# Shaping a minibinder for a 3-dehydroquinate synthase domain

An exposed strand offers backbone groups for hydrogen bonding, while the helix beside it mixes charged, polar and nonpolar side chains. A binder spanning both has to fit their shape and make up for the water it displaces. That is the problem at this site on the 3-dehydroquinate synthase N-terminal domain-containing protein from Erysipelotrichales.

Target sequence: MQTEKQQVYHCRGIVKQLNAYIKADKLLILCESDVPAEIKKDITAQFPEAACYTVPGTAHIKTFDHLEAIVRFLYQSGCQKDSSLLIIGNQQLKELGGFIASAYCCGIAYLYVPLTGNAAQHAASHFCGVDLMGIPDVLQSCHEPRMVFLDEDIFESEHNAA

Starting minibinder, 87 residues: SEIVSVDVDPDKIEWLDITDDDGNEFAVGILPDKIDGKTKYYVNALYKLPGNKNKNRQAEIDSDSEGYLTFDFGDATLPLKLNFKDN

The predicted pose of the binder on its target:
């Protein structure tokens, strides 16, 4: 696990084929509510045994309240050291989910599907963090995603307001 | 099956452990999102099964609704009533 190299895939339509790349036996999915419904359906259909937890796609999720809620989900879903966390969302969720992944069982792997071009620019970063006491990123960890899936079809769809 | 009543707060995340009369165990996370004077709640429900074979379901419900949700896991159901509070 700790010796595996990061893989960054840049390919249109790759989110429809994640199961060709993700071979984890114990996958859990953490996604934002802003994921287009068809994309969420396509991804969850590829991993029918993976539990999926949805968080609001709005303003401030890098908090200890959301950290606790996500950790409860991971624990009660049977997340173990050999589990992998698939994160589908924007930069806040990647940084919070990555922080949790860095600490859970002394580190579990996570995989990242950014939803916007802005999130994609920093998608491979090892930076993770959570806010506390009203202070941004007061707790930080360095834990890069094992895989990053950059799908330009997702980023271009954000230009179509819904 | 008996409706499980839950008081929800637009400023708090609620996490509930529920056991029904048949002994089925559930975990429910209720996450608020305040938008334009009302709140949308994202509800994540787990039906706990032996060997970590848990089943999960998700729903969204707005604070201006009646608050009824039913999660159907096939071999168990979890009917909820969310009681919305003003803050």
């Amino acid at each position: 696990m700790q010796t595996e190299k990061q893989q960054v895939y840049h390919c249109r339509g790759i989110v429809k084929q994640l199961n060709a790349y993700i071979k984890a036996d114990k996958l859990l999915i953490l996604c934002e509510s802003d994921v287009p419904a068809e994309i969420k359906k396509d991804i969850t259909a590829q991993f029918p045994e993976a539990a999926c937890y949805t968080v609001p796609g709005t303003a401030h999720i890098k908090t200890f309240d959301h950290l606790e809620a996500i950790v409860r989900f991971l624990y009660q879903s049977g997340c173990q050291k050999d589990s992998s966390l698939l994160i589908i969302g924007n930069q806040q969720l990647k940084e919070l989910g990555g922080f949790i992944a860095s600490a859970y069982c002394c580190g579990i792997a996570y995989l990242y599907v950014p939803l916007t071009g802005n999130a994609a620019q920093h998608a491979a970063s090892h930076f993770c963090g959570v806010d506390l006491m009203g202070i941004p990123d007061v707790l930080q960890s360095c834990h890069e995603p094992r895989m990053v899936f950059l799908d330009e079809d997702i980023f271009e769809s954000e230009h179509n307001a819904a | 099956s008996e409706i499980v009543s839950v008081d929800v707060d637009p400023d708090k995340i609620e996490w509930l452990d529920i056991t029904d009369d048949d002994g089925n165990e559930f975990a429910v996370g209720i996450l608020p999102d305040k938008i334009d004077g009302k709140t949308k709640y994202y509800v994540n429900a787990l039906y706990k099964l032996p060997g970590n074979k848990n089943k999960n379901r998700q729903a969204e419900i707005d604070s201006d609704s009646e608050g009824y949700l039913t999660f159907d896991f096939g071999d168990a159901t979890l009917p909820l009533k969310l009681n919305f509070k003003d803050n």

Each design makes one replacement in the reference, meaning the best binder so far. All structures and effects on binding are computed predictions, not measurements.

## Design 1: W15Q

Is the predicted effect of W15Q on affinity enhancing, neutral or detrimental?

Result: Enhancing, by a large margin. Trp15, on the binder's second strand, lies against target Tyr53, Arg72, Phe73 and Gln76, and hydrogen-bonds to Gln76. Gln15 touches only target Ala69 and Arg72, and binder Leu31 loses touch with target His66. Lost contacts do not explain a gain, though the bulky ring may fit poorly against the helix. W15Q is carried forward.

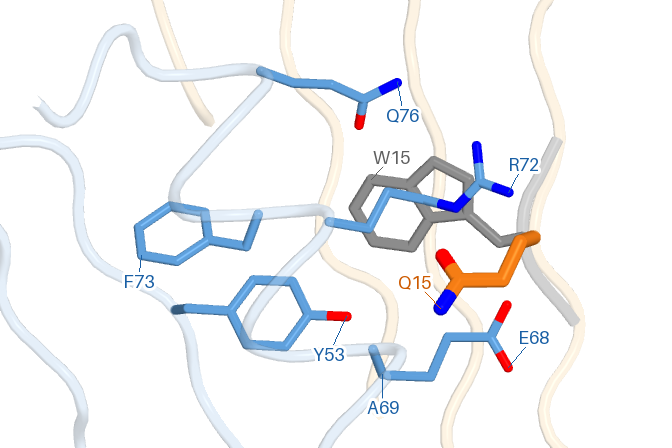
W15Q, with the old side chain gray, the new one orange, and target residues including Tyr53, Ala69, Arg72 and Gln76 blue. Only one of the repeated predictions is pictured each time, with dashes for its possible hydrogen bonds; a bond that most other predictions lack is treated as absent in the text.

## Design 2: Y42T

Is the Y42T variant predicted to bind worse than the reference?

Result: Yes, far worse. Tyr42, on the binder's fourth strand, hydrogen-bonds to target Ser33 and rests against it and Pro56. With threonine, the binder cannot be placed reliably. A side chain that branches next to the backbone may be awkward here. Tyr42 stays.

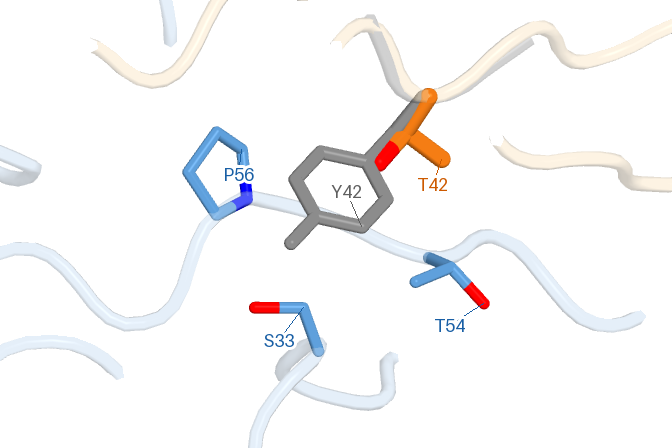
Y42T overlaid on the earlier pose, near target Ser33, Thr54 and Pro56.

## Design 3: N44V

True or false: compared with the reference, N44V changes predicted binding very little.

Result: False; it deteriorates sharply. Asn44, on the binder's fourth strand, touches target Tyr53 and hydrogen-bonds to the backbone of target Thr54. Valine's side chain cannot form that bond, which may contribute, although the variant yields no trustworthy complex to inspect. Asn44 is kept.

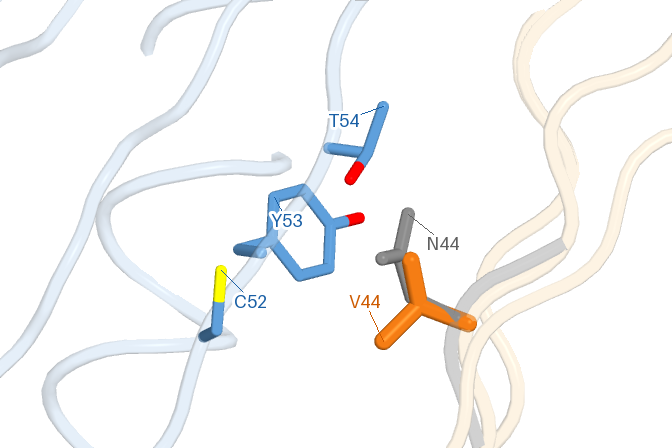
N44V overlaid on the earlier pose, beside target Cys52, Tyr53 and Thr54.

## Design 4: N56E

True or false: N56E would cost the binder some of its predicted binding.

Result: True, and much is lost. Asn56, on the binder's fifth strand, sits against target Ala51 and Cys52 and hydrogen-bonds to the Cys52 backbone. The variant's placement is uncertain. Glutamate is longer, charged and unable to donate a hydrogen bond, so it plausibly suits this stretch of backbone poorly. The reference stands.

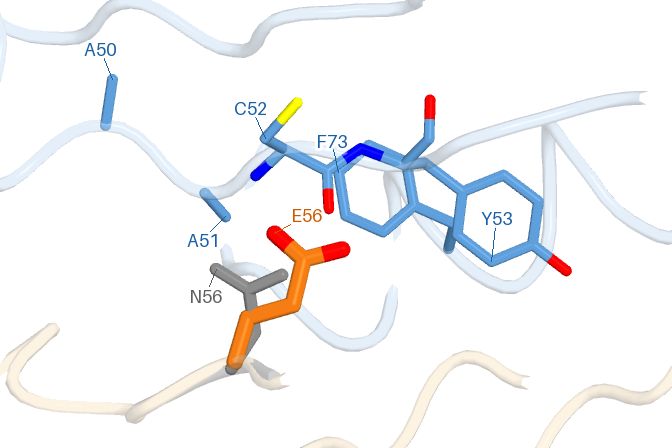
N56E overlaid on the earlier pose, near target Ala51, Cys52 and Tyr53.

## Design 5: D33L

Assuming the D33L variant were built, would it beat the reference at binding?

Result: Probably not; it is predicted to fall far short. Asp33, on the binder's third strand, touches only target Pro56 in this reference, though in the starting design it also hydrogen-bonds to target Thr58. Leucine gives no dependable binding arrangement, suggesting that this target loop prefers a polar neighbor. Asp33 remains.

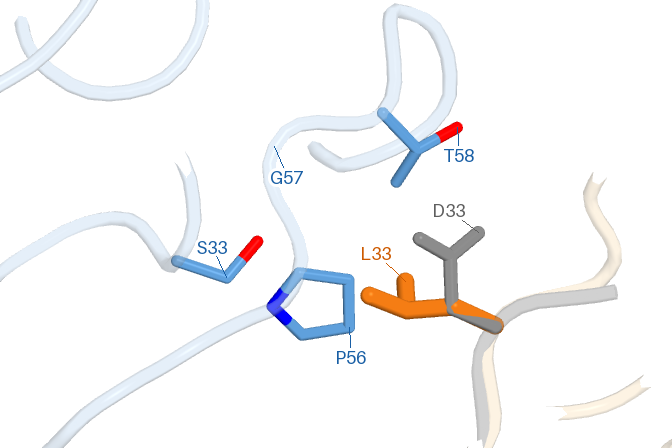
D33L overlaid on the earlier pose, near target Pro56, Gly57 and Thr58.

## Design 6: N54V

Does N54V strengthen binding to the target?

Result: Yes, predicted binding is stronger. Asn54, on the binder's fifth strand, hydrogen-bonds to the backbone of target Gln76. Val54 instead nestles against target Ser77, while binder Leu46 gains contact with target Phe73 and binder Lys48 with target Gln76. Valine favors strands, and better packing along the helix may outweigh the lost bond. N54V joins W15Q in the reference.

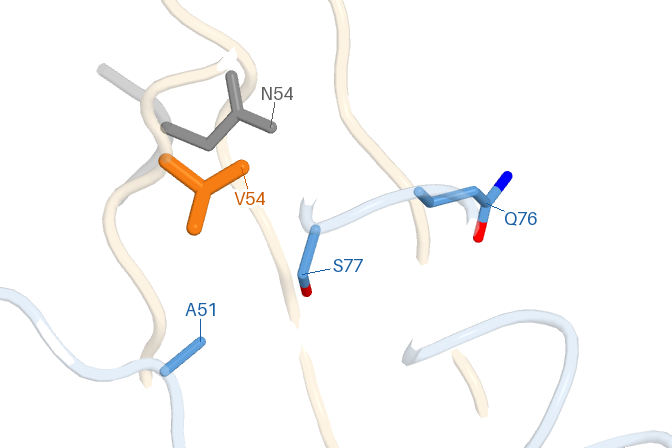
N54V with target Ala51, Gln76 and Ser77.

## Design 7: Q58K

How is the effect of Q58K on affinity best classified: enhancing, neutral or detrimental?

Result: Strongly detrimental, by prediction. Gln58, on the binder's fifth strand, hydrogen-bonds to target Lys40, Thr54 and the backbone of Cys52, and also leans on Cys52. No convincing complex emerges with lysine. It cannot both donate and accept hydrogen bonds as an amide does, and target Lys40 may repel its charge. Gln58 stays.

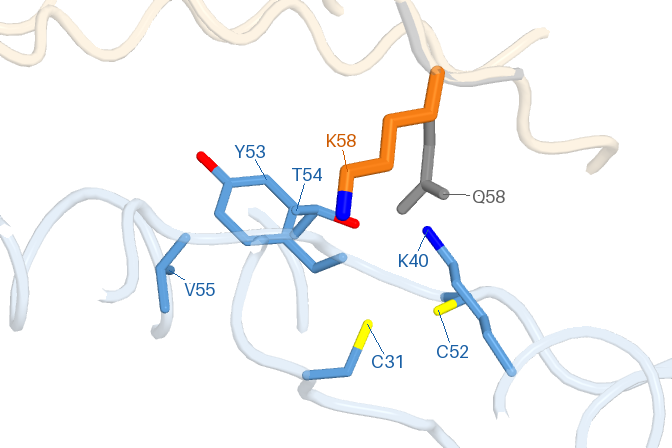
Q58K overlaid on the earlier pose, near target Lys40, Cys52 and Thr54.

## Design 8: Q15D

Is the Q15D variant expected to bind worse than the reference?

Result: Yes, much worse. Binder Gln15 touches target Ala69 and Arg72, whereas Asp15 leaves Ala69 and forms a salt bridge with Arg72. The surroundings shift too. Binder Ile13 trades target His66 and Ala69 for Glu68, and binder Asp17 loses its hydrogen bond to target Gln76. Binder Ala27 now meets target Gln76 and binder Gln58 meets target Tyr53, but these gains and the salt bridge apparently fail to repay the disturbance. Gln15 is kept.

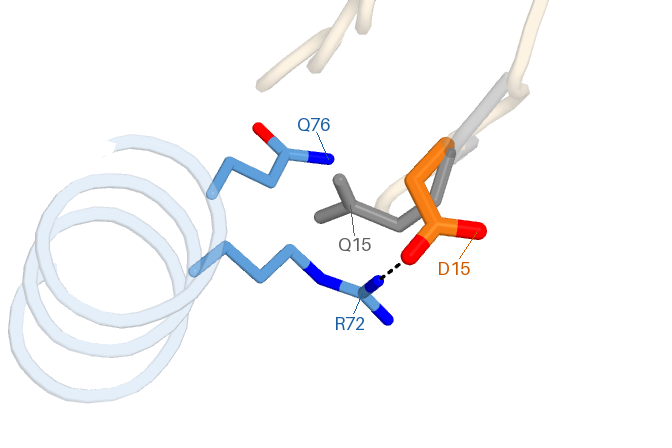
Q15D near target Arg72 and Gln76, with the old binder overlaid on the new pose.

## Design 9: Y42S

True or false: compared with the reference, Y42S changes predicted binding very little.

Result: True. Binder Ser42 keeps the hydrogen bond to target Ser33 but gives up the ring's packing against Ser33 and Pro56. Nearby, binder Asn44 takes over from Gln58 in bonding to the target Thr54 side chain. The ring therefore seems dispensable. Threonine's earlier loss may reflect its branching, though it is judged against a different reference. Tyr42 remains.

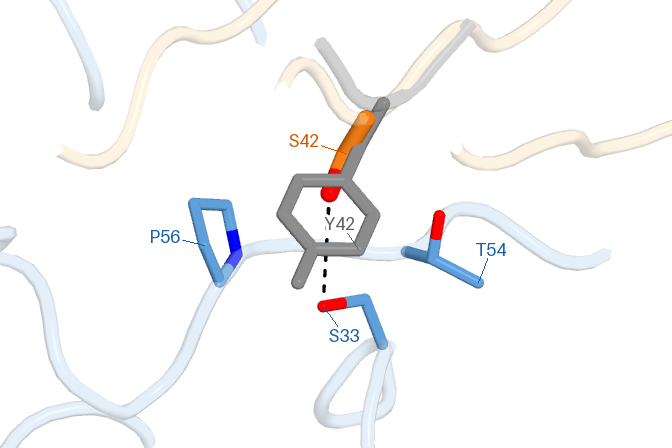
Y42S with target Ser33, Thr54 and Pro56.

## Design 10: N44H

True or false: N44H would cost the binder some of its binding.

Result: True, the predicted loss is large. Like asparagine, binder His44 touches target Tyr53 and hydrogen-bonds to the Thr54 backbone, and it adds packing against Thr54. These contacts leave the loss unexplained. Taken with N44V, it suggests that the position needs both the small size and the polarity of Asn44, which stays.

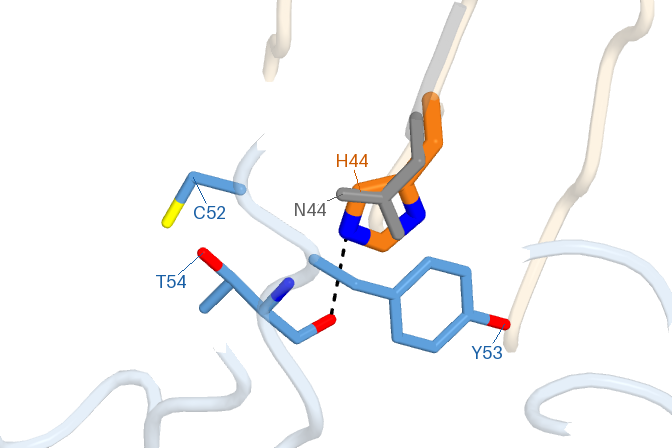
N44H with target Cys52, Tyr53 and Thr54.

## Design 11: I13Y

If the I13Y variant were built, would it bind better than the reference?

Result: Probably not; it is expected to trail badly. Ile13, in a binder loop, lies against target Asp65, His66 and Ala69. Tyr13 sits farther along that helix, at Glu68, Ala69 and Arg72. Despite some new contacts elsewhere, binder Gln15 parts from target Ala69, binder Leu31 from target Tyr53, and binder Asp17 from target Gln76. The larger ring probably unsettles the binder's seating. Ile13 is kept.

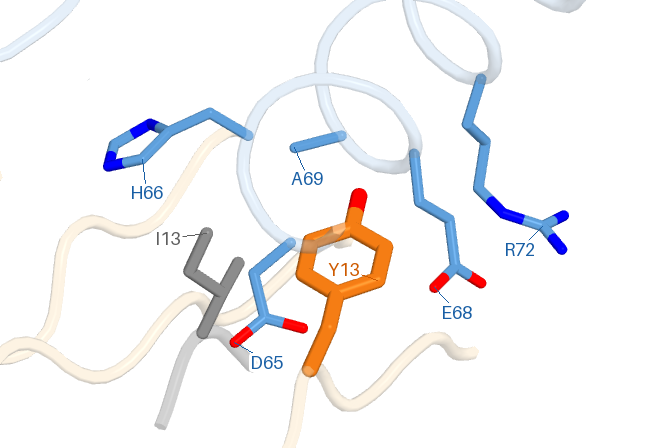
I13Y with target Asp65, His66, Glu68, Ala69 and Arg72.

## Design 12: L31I

Does L31I strengthen binding to the target?

Result: No, predicted binding stays about the same. On the binder's third strand, leucine and isoleucine both cover target Tyr53, Val55 and Pro56. This largely nonpolar patch seems indifferent to where the side chain branches. Leu31 remains.

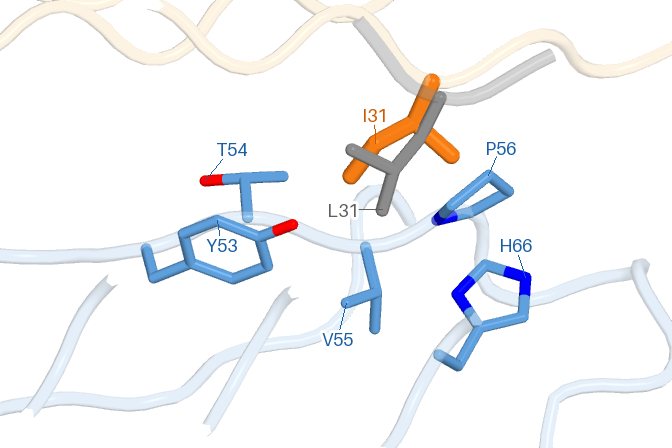
L31I with target Tyr53, Val55 and Pro56.

## Design 13: L31F

Is the computed effect of L31F on affinity enhancing, neutral or detrimental?

Result: Neutral. Binder Phe31 keeps leucine's contacts with target Tyr53, Val55 and Pro56 and also reaches target His66 and Ala69. There appears to be room for a ring, but the wider reach brings no predicted advantage. The reference keeps Leu31.

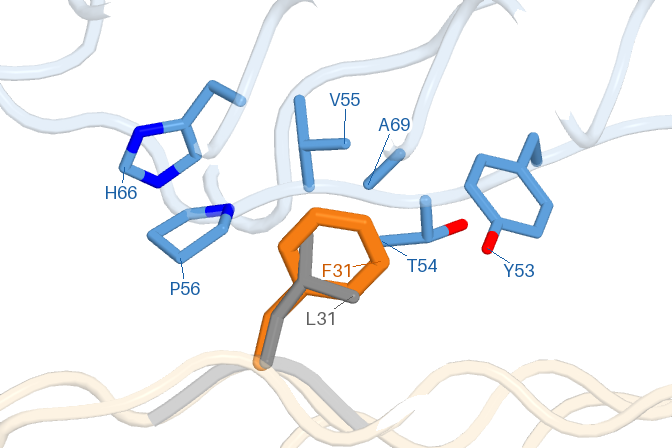
L31F with target Tyr53, Val55, Pro56, His66 and Ala69.

## Design 14: D33N

Is the D33N variant worse at binding than the reference?

Result: No, it is predicted to be about equivalent. Binder Asn33 preserves aspartate's contact with target Pro56 and its hydrogen bond to target Thr58, and also touches target Ala59. Hydrogen-bonding ability seems to matter more here than negative charge. Asp33 stays.

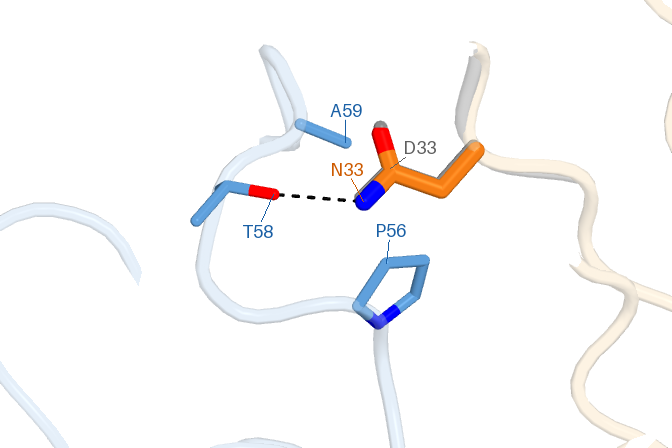
D33N with target Pro56, Thr58 and Ala59.

## Design 15: N56T

True or false: compared with the reference, N56T changes predicted binding very little.

Result: False; it improves. Binder Thr56 retains asparagine's contact with target Ala51 and its bond to the Cys52 backbone, but not its packing against Cys52. Binder Asn44 gains packing against target Thr54, while binder Gln58 loses its bond to that residue and binder Leu46 leaves target Phe73. The contacts do not clearly explain the gain. Threonine may steady the binder's strand while remaining, unlike glutamate, short and neutral. N56T is carried forward.

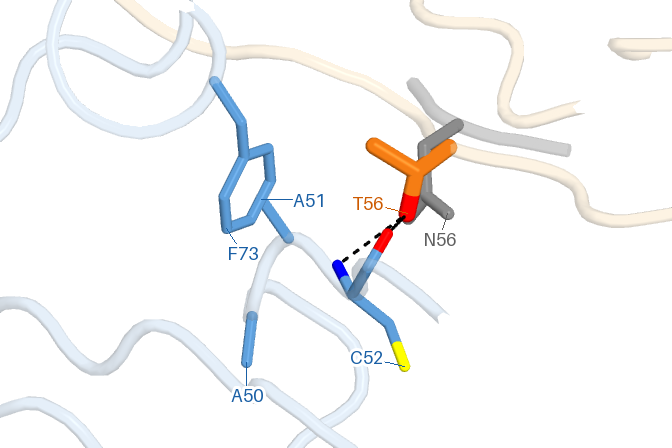
N56T with target Ala50, Ala51, Cys52 and Phe73.

## Design 16: D33L

True or false: D33L would cost the present reference some of its binding.

Result: True, predicted binding drops steeply. Binder Asp33 now touches target Pro56 and Ala59 and hydrogen-bonds to target Thr58. Leucine cannot supply that bond, and the binder's position is again unresolved. Together with the tolerated asparagine, this points to a need for polarity. Asp33 is kept.

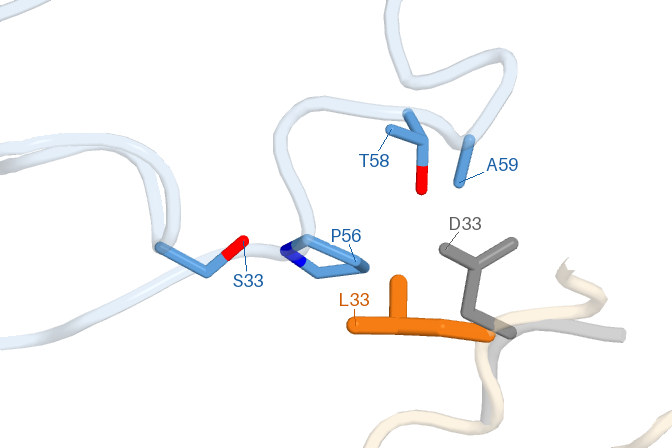
D33L overlaid on the earlier pose, near target Pro56, Thr58 and Ala59.

## What does this target want from a binder?

The best of the series is design 15, W15Q+N54V+N56T, which has a confidently modelled interface and is predicted to bind far better than the start.

Final sequence: SEIVSVDVDPDKIEQLDITDDDGNEFAVGILPDKIDGKTKYYVNALYKLPGNKVKTRQAEIDSDSEGYLTFDFGDATLPLKLNFKDN

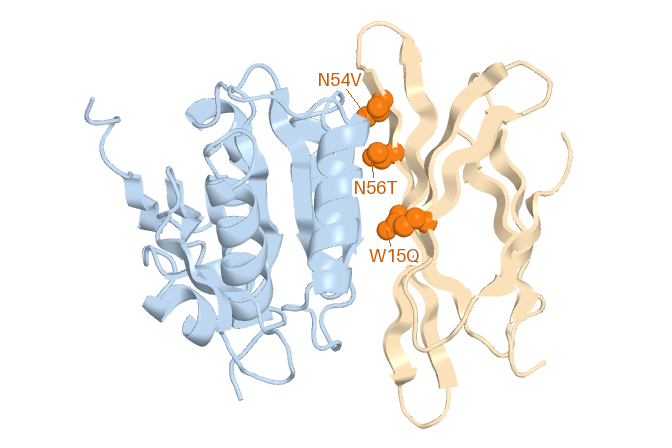
The final complex, with the target pale blue, the binder pale orange and the side chains of W15Q+N54V+N56T as orange spheres.

Along the target strand from Ala51 to Thr54, the predictions favor neutral side chains that hydrogen-bond to its backbone: binder Asn44, Thr56 and Gln58. They disfavor valine or histidine at binder position 44, glutamate at 56 and lysine at 58.

Facing the target helix, they favor binder Ile13 over tyrosine, Gln15 over tryptophan or aspartate, and Val54 over asparagine. The bond from binder Asp17 to target Gln76 may be worth preserving, since it disappears with both Q15D and I13Y, although no replacement tests it directly.

Around target Pro56, they accept leucine, isoleucine or phenylalanine at binder position 31, all nonpolar. They favor polar aspartate or asparagine over leucine at 33, and tyrosine or serine over threonine at 42. Throughout, the predictions appear to reward suitable size and polarity more than additional contacts.